The target is topoisomerase II from Pseudomonas, possibly just one domain of it, and the binder is a 71-residue minibinder.

Target sequence: MRTAKSMLLALAILSPLSAFAYTTDEVKATTVIKEHQTSVQKYAAIHNKPMPEIKEYTYGMKLDVAKVIRKSPDLQTCSVMPKLMTYEDSKGKLNTVQYQVLGGCRNSQ

Starting binder: DPEAEEQFRLLFEFAKDIVRQNAGNPEELRRAARAGLQIMLDFYRKRGGRGERDLFVEFALEFLDFFARQQ

Predicted structure:
Amino acid sequence: MRTAKSMLLALAILSPLSAFAYTTDEVKATTVIKEHQTSVQKYAAIHNKPMPEIKEYTYGMKLDVAKVIRKSPDLQTCSVMPKLMTYEDSKGKLNTVQYQVLGGCRNSQ
Amino acid sequence: DPEAEEQFRLLFEFAKDIVRQNAGNPEELRRAARAGLQIMLDFYRKRGGRGERDLFVEFALEFLDFFARQQ
């Protein structure tokens, strides 16, 4: 029975190693999303509008953009990073789309 | 109109990002470019087409140059 407990501890230790190996990019991605959503939540509250859900953008989607409210900042990295864009549609409703970009290395060009 | 120019610039940058996202697949690259151009065109139509026509044309031509370089 002690061997089975030792195997469970070993599995738990091995699992965090994979998460640890890429935590910097995960932290950057989480931070970008959180900061964008915090800013949009403040905008939505000020204008008395529902907070939009995040939808993943696909290139077949029709976007009714009447006014861009906010885009998340470009980061100066060569990693793939999330980008968010929040906009008002022609009905005045807030919408947020998420997509992936190579970091600022390509956008800086 | 500085607000209109900024709005077109934001959509232009979004359209370029979508095209770059699809750089590895020629069919998806073309669909992404069409979608990006359509978003800018639809935005121009909503704004009534006064001085915005010149802005739309300028950004659309630059976008098509960009798209040509992605192929």

Nobody measured binding here: the structures and the effects of the mutations all come out of a structure prediction model.

## Glutamate 13 to lysine, isoleucine 39 to glutamate

When glutamate 13 to lysine and isoleucine 39 to glutamate were introduced together, the complex with the target was predicted to be much weaker, so the start remained the running best. In the start, Ile39 on helix 2 packed against target Leu63, while Glu13 on helix 1 only grazed target Lys71. The double mutant gave no pose reliable enough to read contacts from. Charge probably hurt at both sites: Glu39 replaced a greasy contact, and Lys13 put a positive charge near a target lysine.

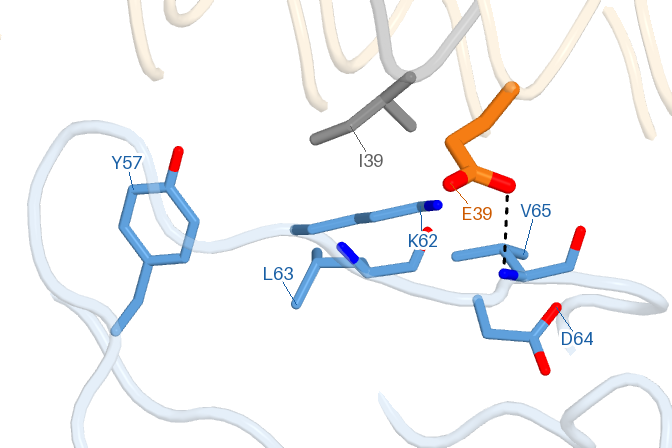
Isoleucine 39 to glutamate, with the old side chain in gray, the new one in orange and target Tyr57, Lys62, Leu63, Asp64 and Val65 in blue. The close-ups each come from a single predicted structure, whose polar contacts are dashed; the text follows the consensus of the predictions, so the two can differ.

## Arginine 20 to leucine, phenylalanine 43 to tyrosine

Here's what arginine 20 to leucine plus phenylalanine 43 to tyrosine did to this binder: the pair was predicted to lower affinity, and it was dropped. Residue 20, on helix 1, had no lasting contact with the target before or after. Phe43, on helix 2, had packed on target Val65 and Ala66, but Tyr43 touched them only lightly, and neighboring Lys46 lost its packing on Ala66. The thinner packing around Ala66 probably contributed.

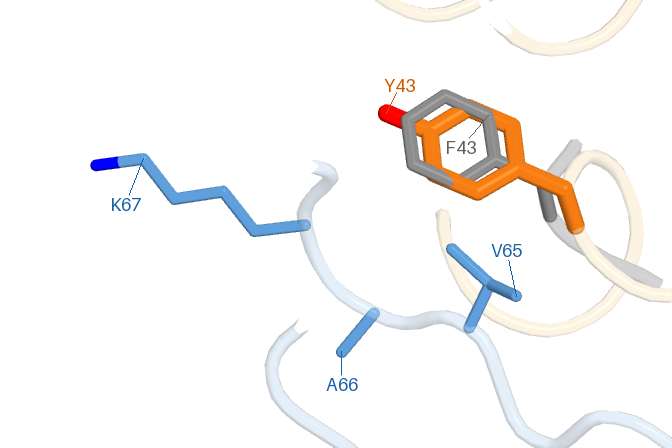
Phenylalanine 43 to tyrosine, beside target Val65, Ala66 and Lys67.

## Phenylalanine 43 to leucine, lysine 46 to methionine

In the modelled complex with the target, the variant with phenylalanine 43 to leucine and lysine 46 to methionine bound less favorably than the running best, which stayed put. Leu43 made only slight contact with target Val65 and Ala66. Lys46, one turn along helix 2, had formed a salt bridge with target Asp64. Met46 packed on Val65, Ala66 and Ser90 instead. Leu11 also picked up target Met85, but an uncharged methionine can't replace a salt bridge, which is a likely part of the loss.

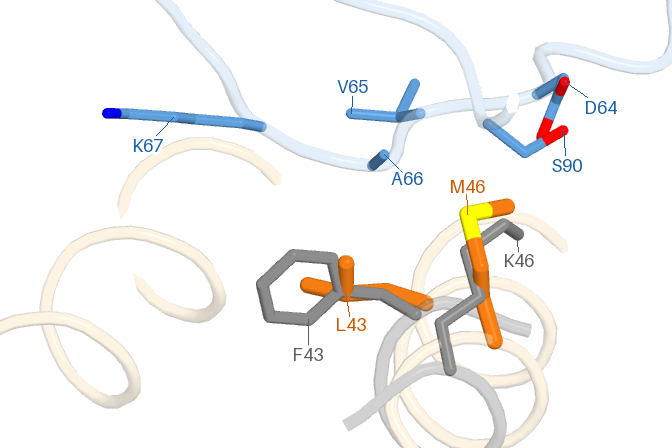
Lysine 46 to methionine and phenylalanine 43 to leucine, with target Asp64, Val65, Ala66, Lys67 and Ser90.

## Glutamine 21 to valine, phenylalanine 43 to histidine

When glutamine 21 to valine and phenylalanine 43 to histidine were introduced, the complex with the target was predicted to be tighter, and this mutant became the running best. Gln21, late in helix 1, had only brushed target Tyr99 and Gln100; Val21 packed on Val80, Gln100 and Val101. His43 traded the phenylalanine's packing for a side-chain hydrogen bond to the backbone of target Val65. Some contacts went, including Asp17's hydrogen bond to Tyr99. A hydrophobic side chain beside two target valines makes chemical sense, though the pair was only tested together.

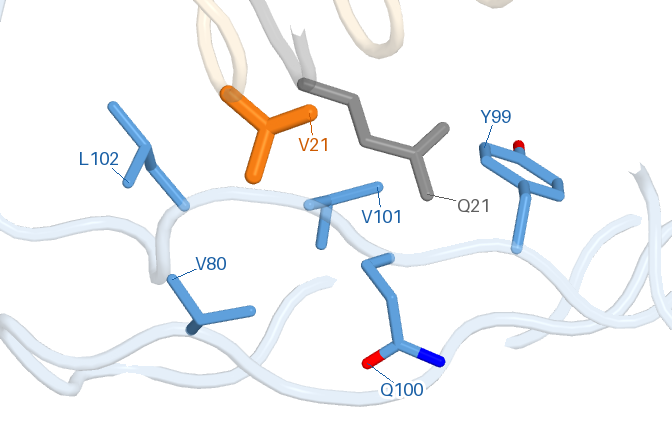
Glutamine 21 to valine, near target Val80, Tyr99, Gln100, Val101 and Leu102.

## Glutamate 3 to glutamine, glutamine 7 to arginine

Here's what glutamate 3 to glutamine with glutamine 7 to arginine did to this binder: it was predicted to lower affinity, so neither mutation was kept. Both residues are on helix 1. Gln7 had packed on target Lys67 and Val68, with its side chain hydrogen-bonded to the backbone of Val68. Arg7 lost all that and packed on Ala66. Glu3 gave up a faint contact with Lys67. A new salt bridge from Asp42 to target Lys62 didn't make up the difference. Arginine's positive charge was probably unwelcome near Lys67.

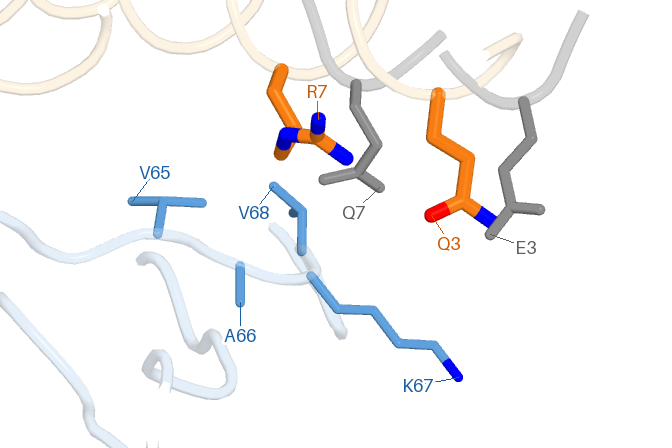
Glutamine 7 to arginine and glutamate 3 to glutamine, with target Val65, Ala66, Lys67 and Val68.

## Leucine 10 to valine, glutamate 13 to leucine

In the modelled complex with the target, the variant with leucine 10 to valine and glutamate 13 to leucine bound far less favorably than the running best, which carried on unchanged. Val10, on helix 1, still packed on target Val68 and Lys71, but the hydrogen bond from residue 10's backbone to Lys71 was gone. Residue 13 barely met Lys71 either way. Val21 also lost target Val80. The missing hydrogen bond may be part of the story, but the two mutations can't be separated.

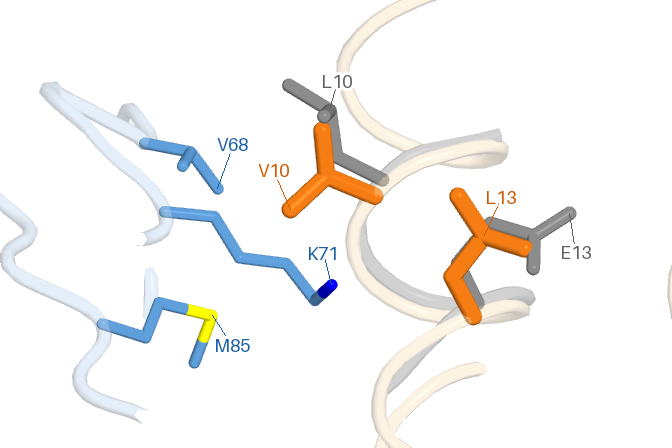
Leucine 10 to valine and glutamate 13 to leucine, around target Val68, Lys71 and Met85.

## Leucine 11 to isoleucine, glutamine 70 to histidine

When leucine 11 to isoleucine and glutamine 70 to histidine were introduced, the complex with the target was predicted to be much weaker, and both were discarded. Leu11, on helix 1, had packed on target Val65 and Val68; Ile11 kept only Val65. Residue 70, near the far end of the binder, had no steady target contact in either version. Val21 lost Val80, while Asp17 regained its hydrogen bond to Tyr99. These modest changes don't really explain so large a drop.

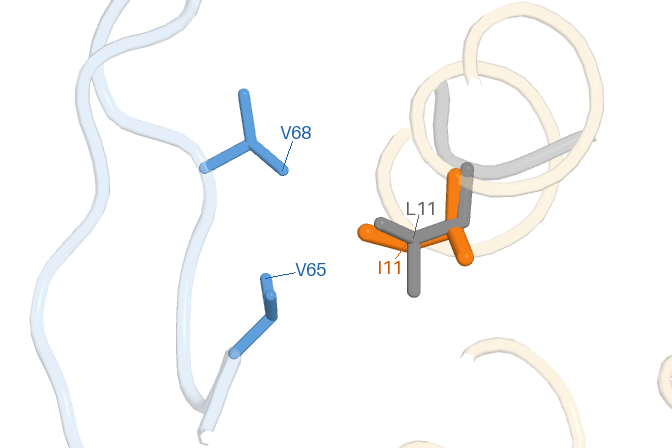
Leucine 11 to isoleucine, against target Val65 and Val68.

## Phenylalanine 14 to methionine, isoleucine 18 to leucine

Here's what phenylalanine 14 to methionine plus isoleucine 18 to leucine did to this binder: it was predicted to raise affinity, and the mutant became the new running best. Phe14, mid-helix 1, had packed on target Tyr57, Leu63, Met85 and Tyr99; in this model Met14 kept Met85 and Tyr99. One turn on, Leu18 held the same Tyr57 and Tyr99 that Ile18 had. Leu11 gained Met85, and Asp17 lost a salt bridge with target Lys83. Counting contacts wouldn't have predicted the gain. All that's clear is that both new side chains stayed hydrophobic.

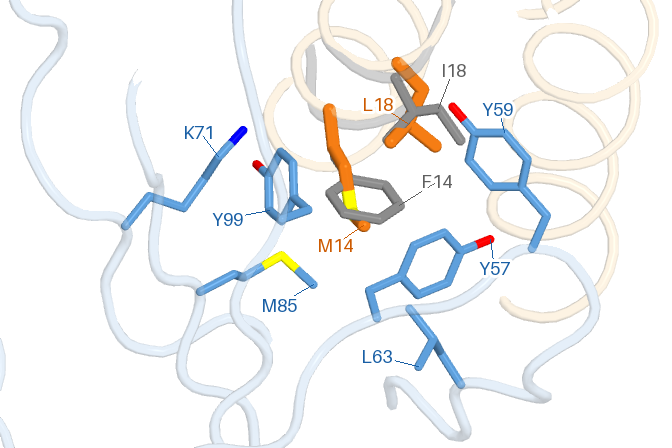
Phenylalanine 14 to methionine and isoleucine 18 to leucine, with target Tyr57, Tyr59, Leu63, Lys71, Met85 and Tyr99.

## Leucine 11 to valine, lysine 46 to asparagine

In the modelled complex with the target, the variant with leucine 11 to valine and lysine 46 to asparagine bound about as favorably as the running best, so it wasn't carried forward. Val11 only skimmed target Val65 and Val68 and lost Met85. Asn46 swapped lysine's salt bridge for a hydrogen bond to Asp64, added one to the backbone of Val65, and packed on Val65 and Ala66. The polar gains at 46 may have offset the smaller side chain at 11.

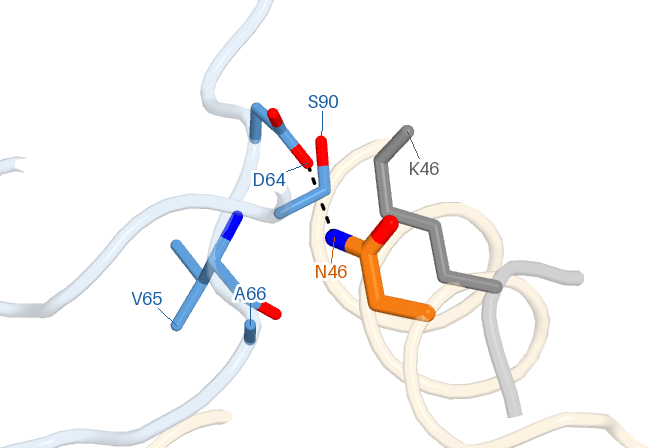
Lysine 46 to asparagine, beside target Asp64, Val65, Ala66 and Ser90.

## Glutamine 7 to lysine, arginine 31 to isoleucine

When glutamine 7 to lysine and arginine 31 to isoleucine were introduced, the complex with the target was predicted to be much weaker, and the running best stood. Lys7 dropped Gln7's contacts with Lys67 and Val68 and hydrogen-bonded to the backbone of target Ala66 instead. Leu11 lost Val65, Val68 and Met85. On helix 2, Ile31 still packed on target Tyr59, as Arg31 had. As with arginine earlier, a positive charge at 7 near Lys67 looks like a plausible problem.

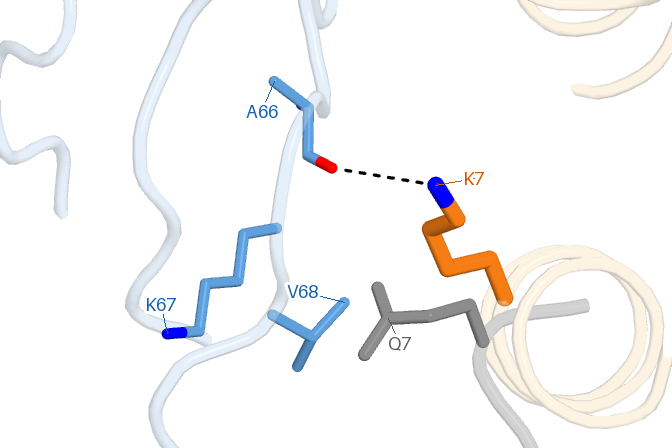
Glutamine 7 to lysine, with target Ala66, Lys67 and Val68.

## Alanine 35 to tyrosine, isoleucine 39 to threonine

Here's what alanine 35 to tyrosine with isoleucine 39 to threonine did to this binder: it was predicted to lower affinity sharply, and it was rejected. Both positions are on helix 2. Tyr35's side chain gained hydrogen bonds to the backbone of target Leu63 and Val65, but Thr39 lost Ile39's packing on Tyr57 and Leu63. The whole binder shifted, costing Leu10 its contacts with Lys71. Tyrosine is far bulkier than alanine, which may have forced the move.

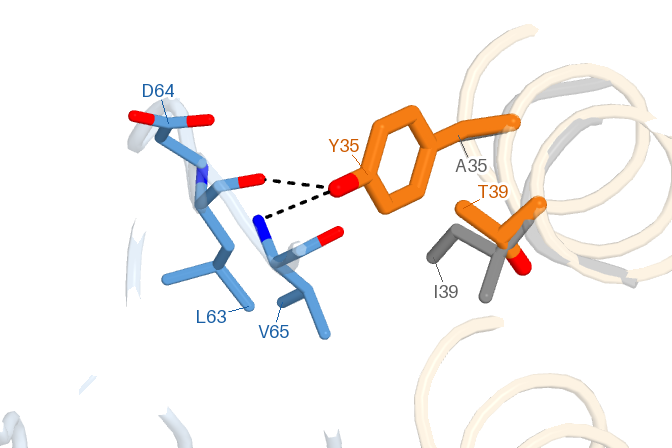
Alanine 35 to tyrosine and isoleucine 39 to threonine, the old binder laid onto the new pose, with target Leu63, Asp64 and Val65.

## Lysine 46 to threonine, arginine 50 to glutamate

In the modelled complex with the target, the variant with lysine 46 to threonine and arginine 50 to glutamate bound more favorably than the running best and replaced it. Thr46 gave up the salt bridge but hydrogen-bonded to target Asp64 and packed on Ala66. Residue 50, in a loop, had no steady target contact before or after. Threonine is small and polar, so it could plausibly serve both neighbors, but any contribution from Glu50 can't be ruled out.

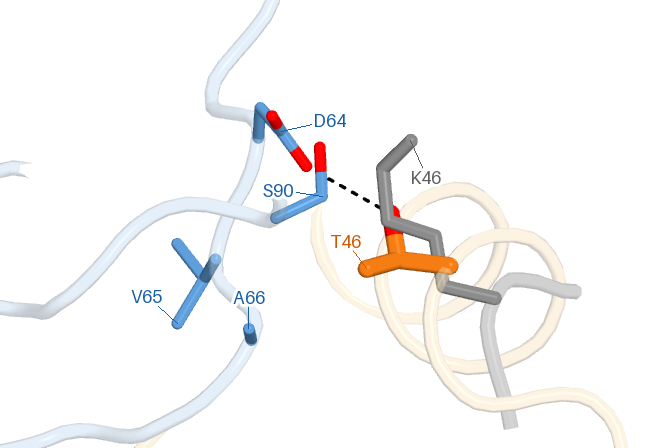
Lysine 46 to threonine, near target Asp64, Val65, Ala66 and Ser90.

## Glutamate 3 to tyrosine, alanine 32 to valine

When glutamate 3 to tyrosine and alanine 32 to valine were introduced, the complex with the target was predicted to be much weaker, so both were abandoned. Residue 3 had no steady contact in either version, and residue 32, on helix 2, packed on target Tyr59 both times. Nothing in the contacts accounts for the drop.

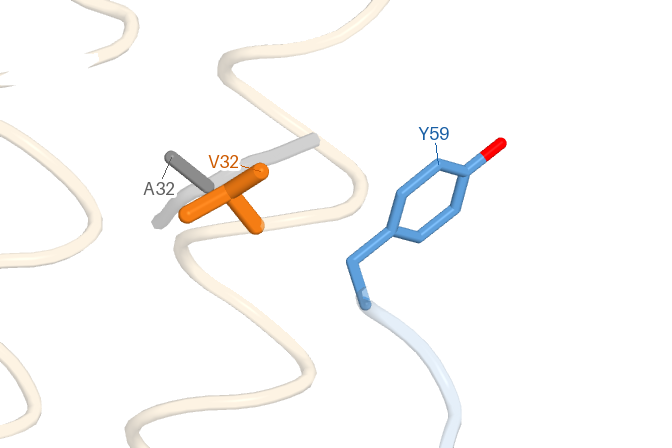
Alanine 32 to valine, against target Tyr59.

## Glutamate 3 to glutamine, leucine 10 to isoleucine

Here's what glutamate 3 to glutamine plus leucine 10 to isoleucine did to this binder: it was predicted to lower affinity, and the running best was kept. Ile10 retained everything listed for Leu10: packing on target Val68 and Lys71, and the backbone hydrogen bond to Lys71. Residue 3 again had no steady contact. The contacts leave this result unexplained too.

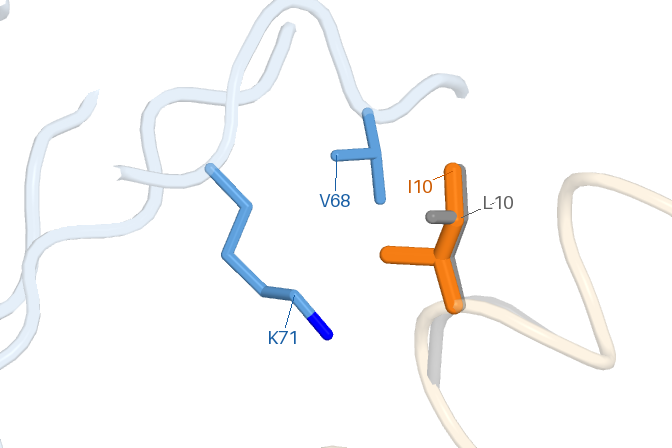
Leucine 10 to isoleucine, with target Val68 and Lys71.

## Leucine 18 to aspartate, arginine 20 to proline

In the modelled complex with the target, the variant with leucine 18 to aspartate and arginine 20 to proline bound far less favorably than the running best, and it went no further. Asp18 lost target Tyr57, keeping Tyr99 and adding Val101. Pro20 packed on Leu102 and Gly103, which Arg20 hadn't done. The binder shifted, and helix 2 lost its contacts from Thr46 and Arg47 to Ala66. A negative charge in place of a hydrophobic leucine was probably costly.

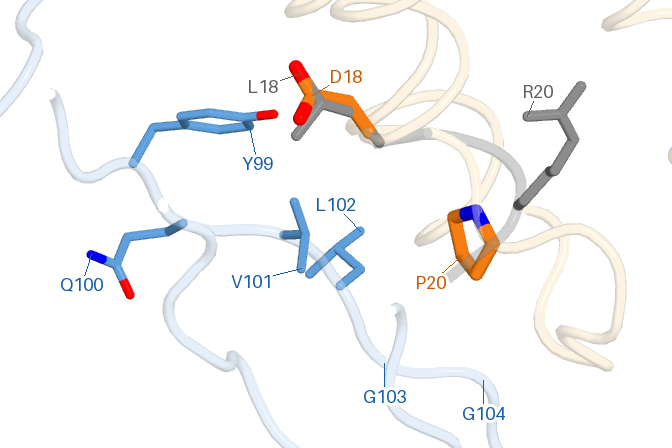
Leucine 18 to aspartate and arginine 20 to proline, the old binder laid onto the new pose, with target Tyr99 through Gly104.

## Glutamate 13 to proline, leucine 18 to isoleucine

When glutamate 13 to proline and leucine 18 to isoleucine were introduced, the complex with the target was predicted to be weaker, so neither was retained. Ile18 packed on target Tyr57 and Tyr59 but lost Tyr99. Pro13 grazed Lys71 just as Glu13 had. Nearby, Leu10 lost Lys71 and Leu11 lost Val68. That thinner helix 1 packing may have mattered, whichever mutation caused it.

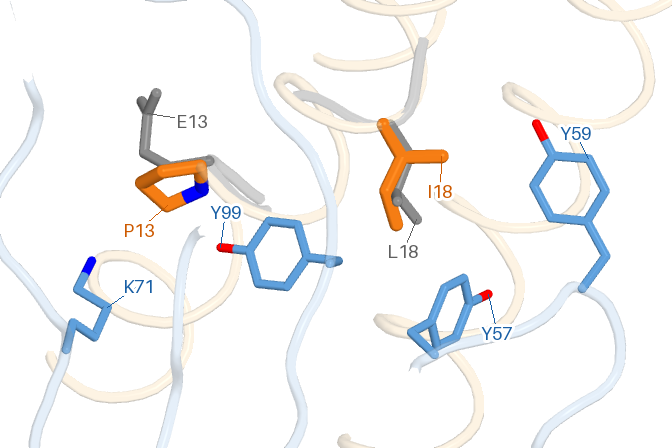
Leucine 18 to isoleucine and glutamate 13 to proline, with target Tyr57, Tyr59, Lys71 and Tyr99.

## Methionine 14 to phenylalanine, histidine 43 to phenylalanine

Here's what methionine 14 to phenylalanine with histidine 43 to phenylalanine did to this binder: it was predicted to lower affinity, and the running best held. Phe14 packed on the same four target residues as Met14: Tyr57, Leu63, Met85 and Tyr99. Phe43 still packed on Val65 but couldn't make histidine's side-chain hydrogen bond to the backbone there, a likely part of the loss.

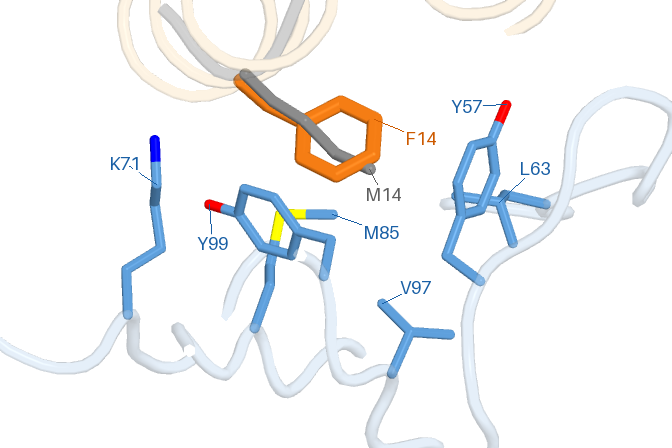
Methionine 14 to phenylalanine, among target Tyr57, Leu63, Lys71, Met85, Val97 and Tyr99.

## The overall best

The overall best was the mutant that brought in Thr46 and Glu50, on top of Met14, Leu18, Val21 and His43. It was predicted to bind far better than the start.

Final binder: DPEAEEQFRLLFEMAKDLVRVNAGNPEELRRAARAGLQIMLDHYRTRGGEGERDLFVEFALEFLDFFARQQ

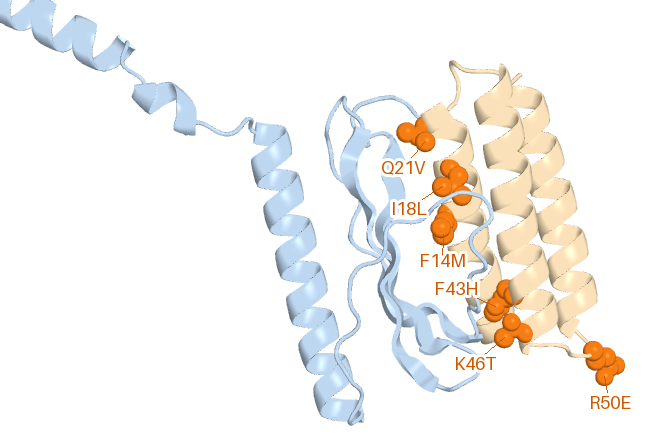
The whole final complex, target in pale blue and binder in pale orange, with side chains that differ from the start as orange spheres.

## What this target wants from a binder

The predictions favor a hydrophobic stripe along helix 1: Leu10, Leu11, Met14, Leu18 and Val21, facing target Val68, Met85, Tyr57, Tyr99 and Val101. Shape seemed to matter as well as greasiness, since swaps among similar side chains at 10, 11 and 18 turned up in losing mutants. Position 11 is less certain, because valine there broke even alongside Asn46.

Gln7 is best left neutral and polar, as both positively charged replacements came with losses. On helix 2, Ile39 should stay hydrophobic, while 43 and 46 favor side chains that can hydrogen-bond near Val65 and Asp64. Small alanines at 32 and 35 look worth keeping beside Tyr59.

Avoid charge within the hydrophobic stripe, and be wary of bulk at 35. Every mutation was tested in a pair, so treat these as leanings, not proven single effects.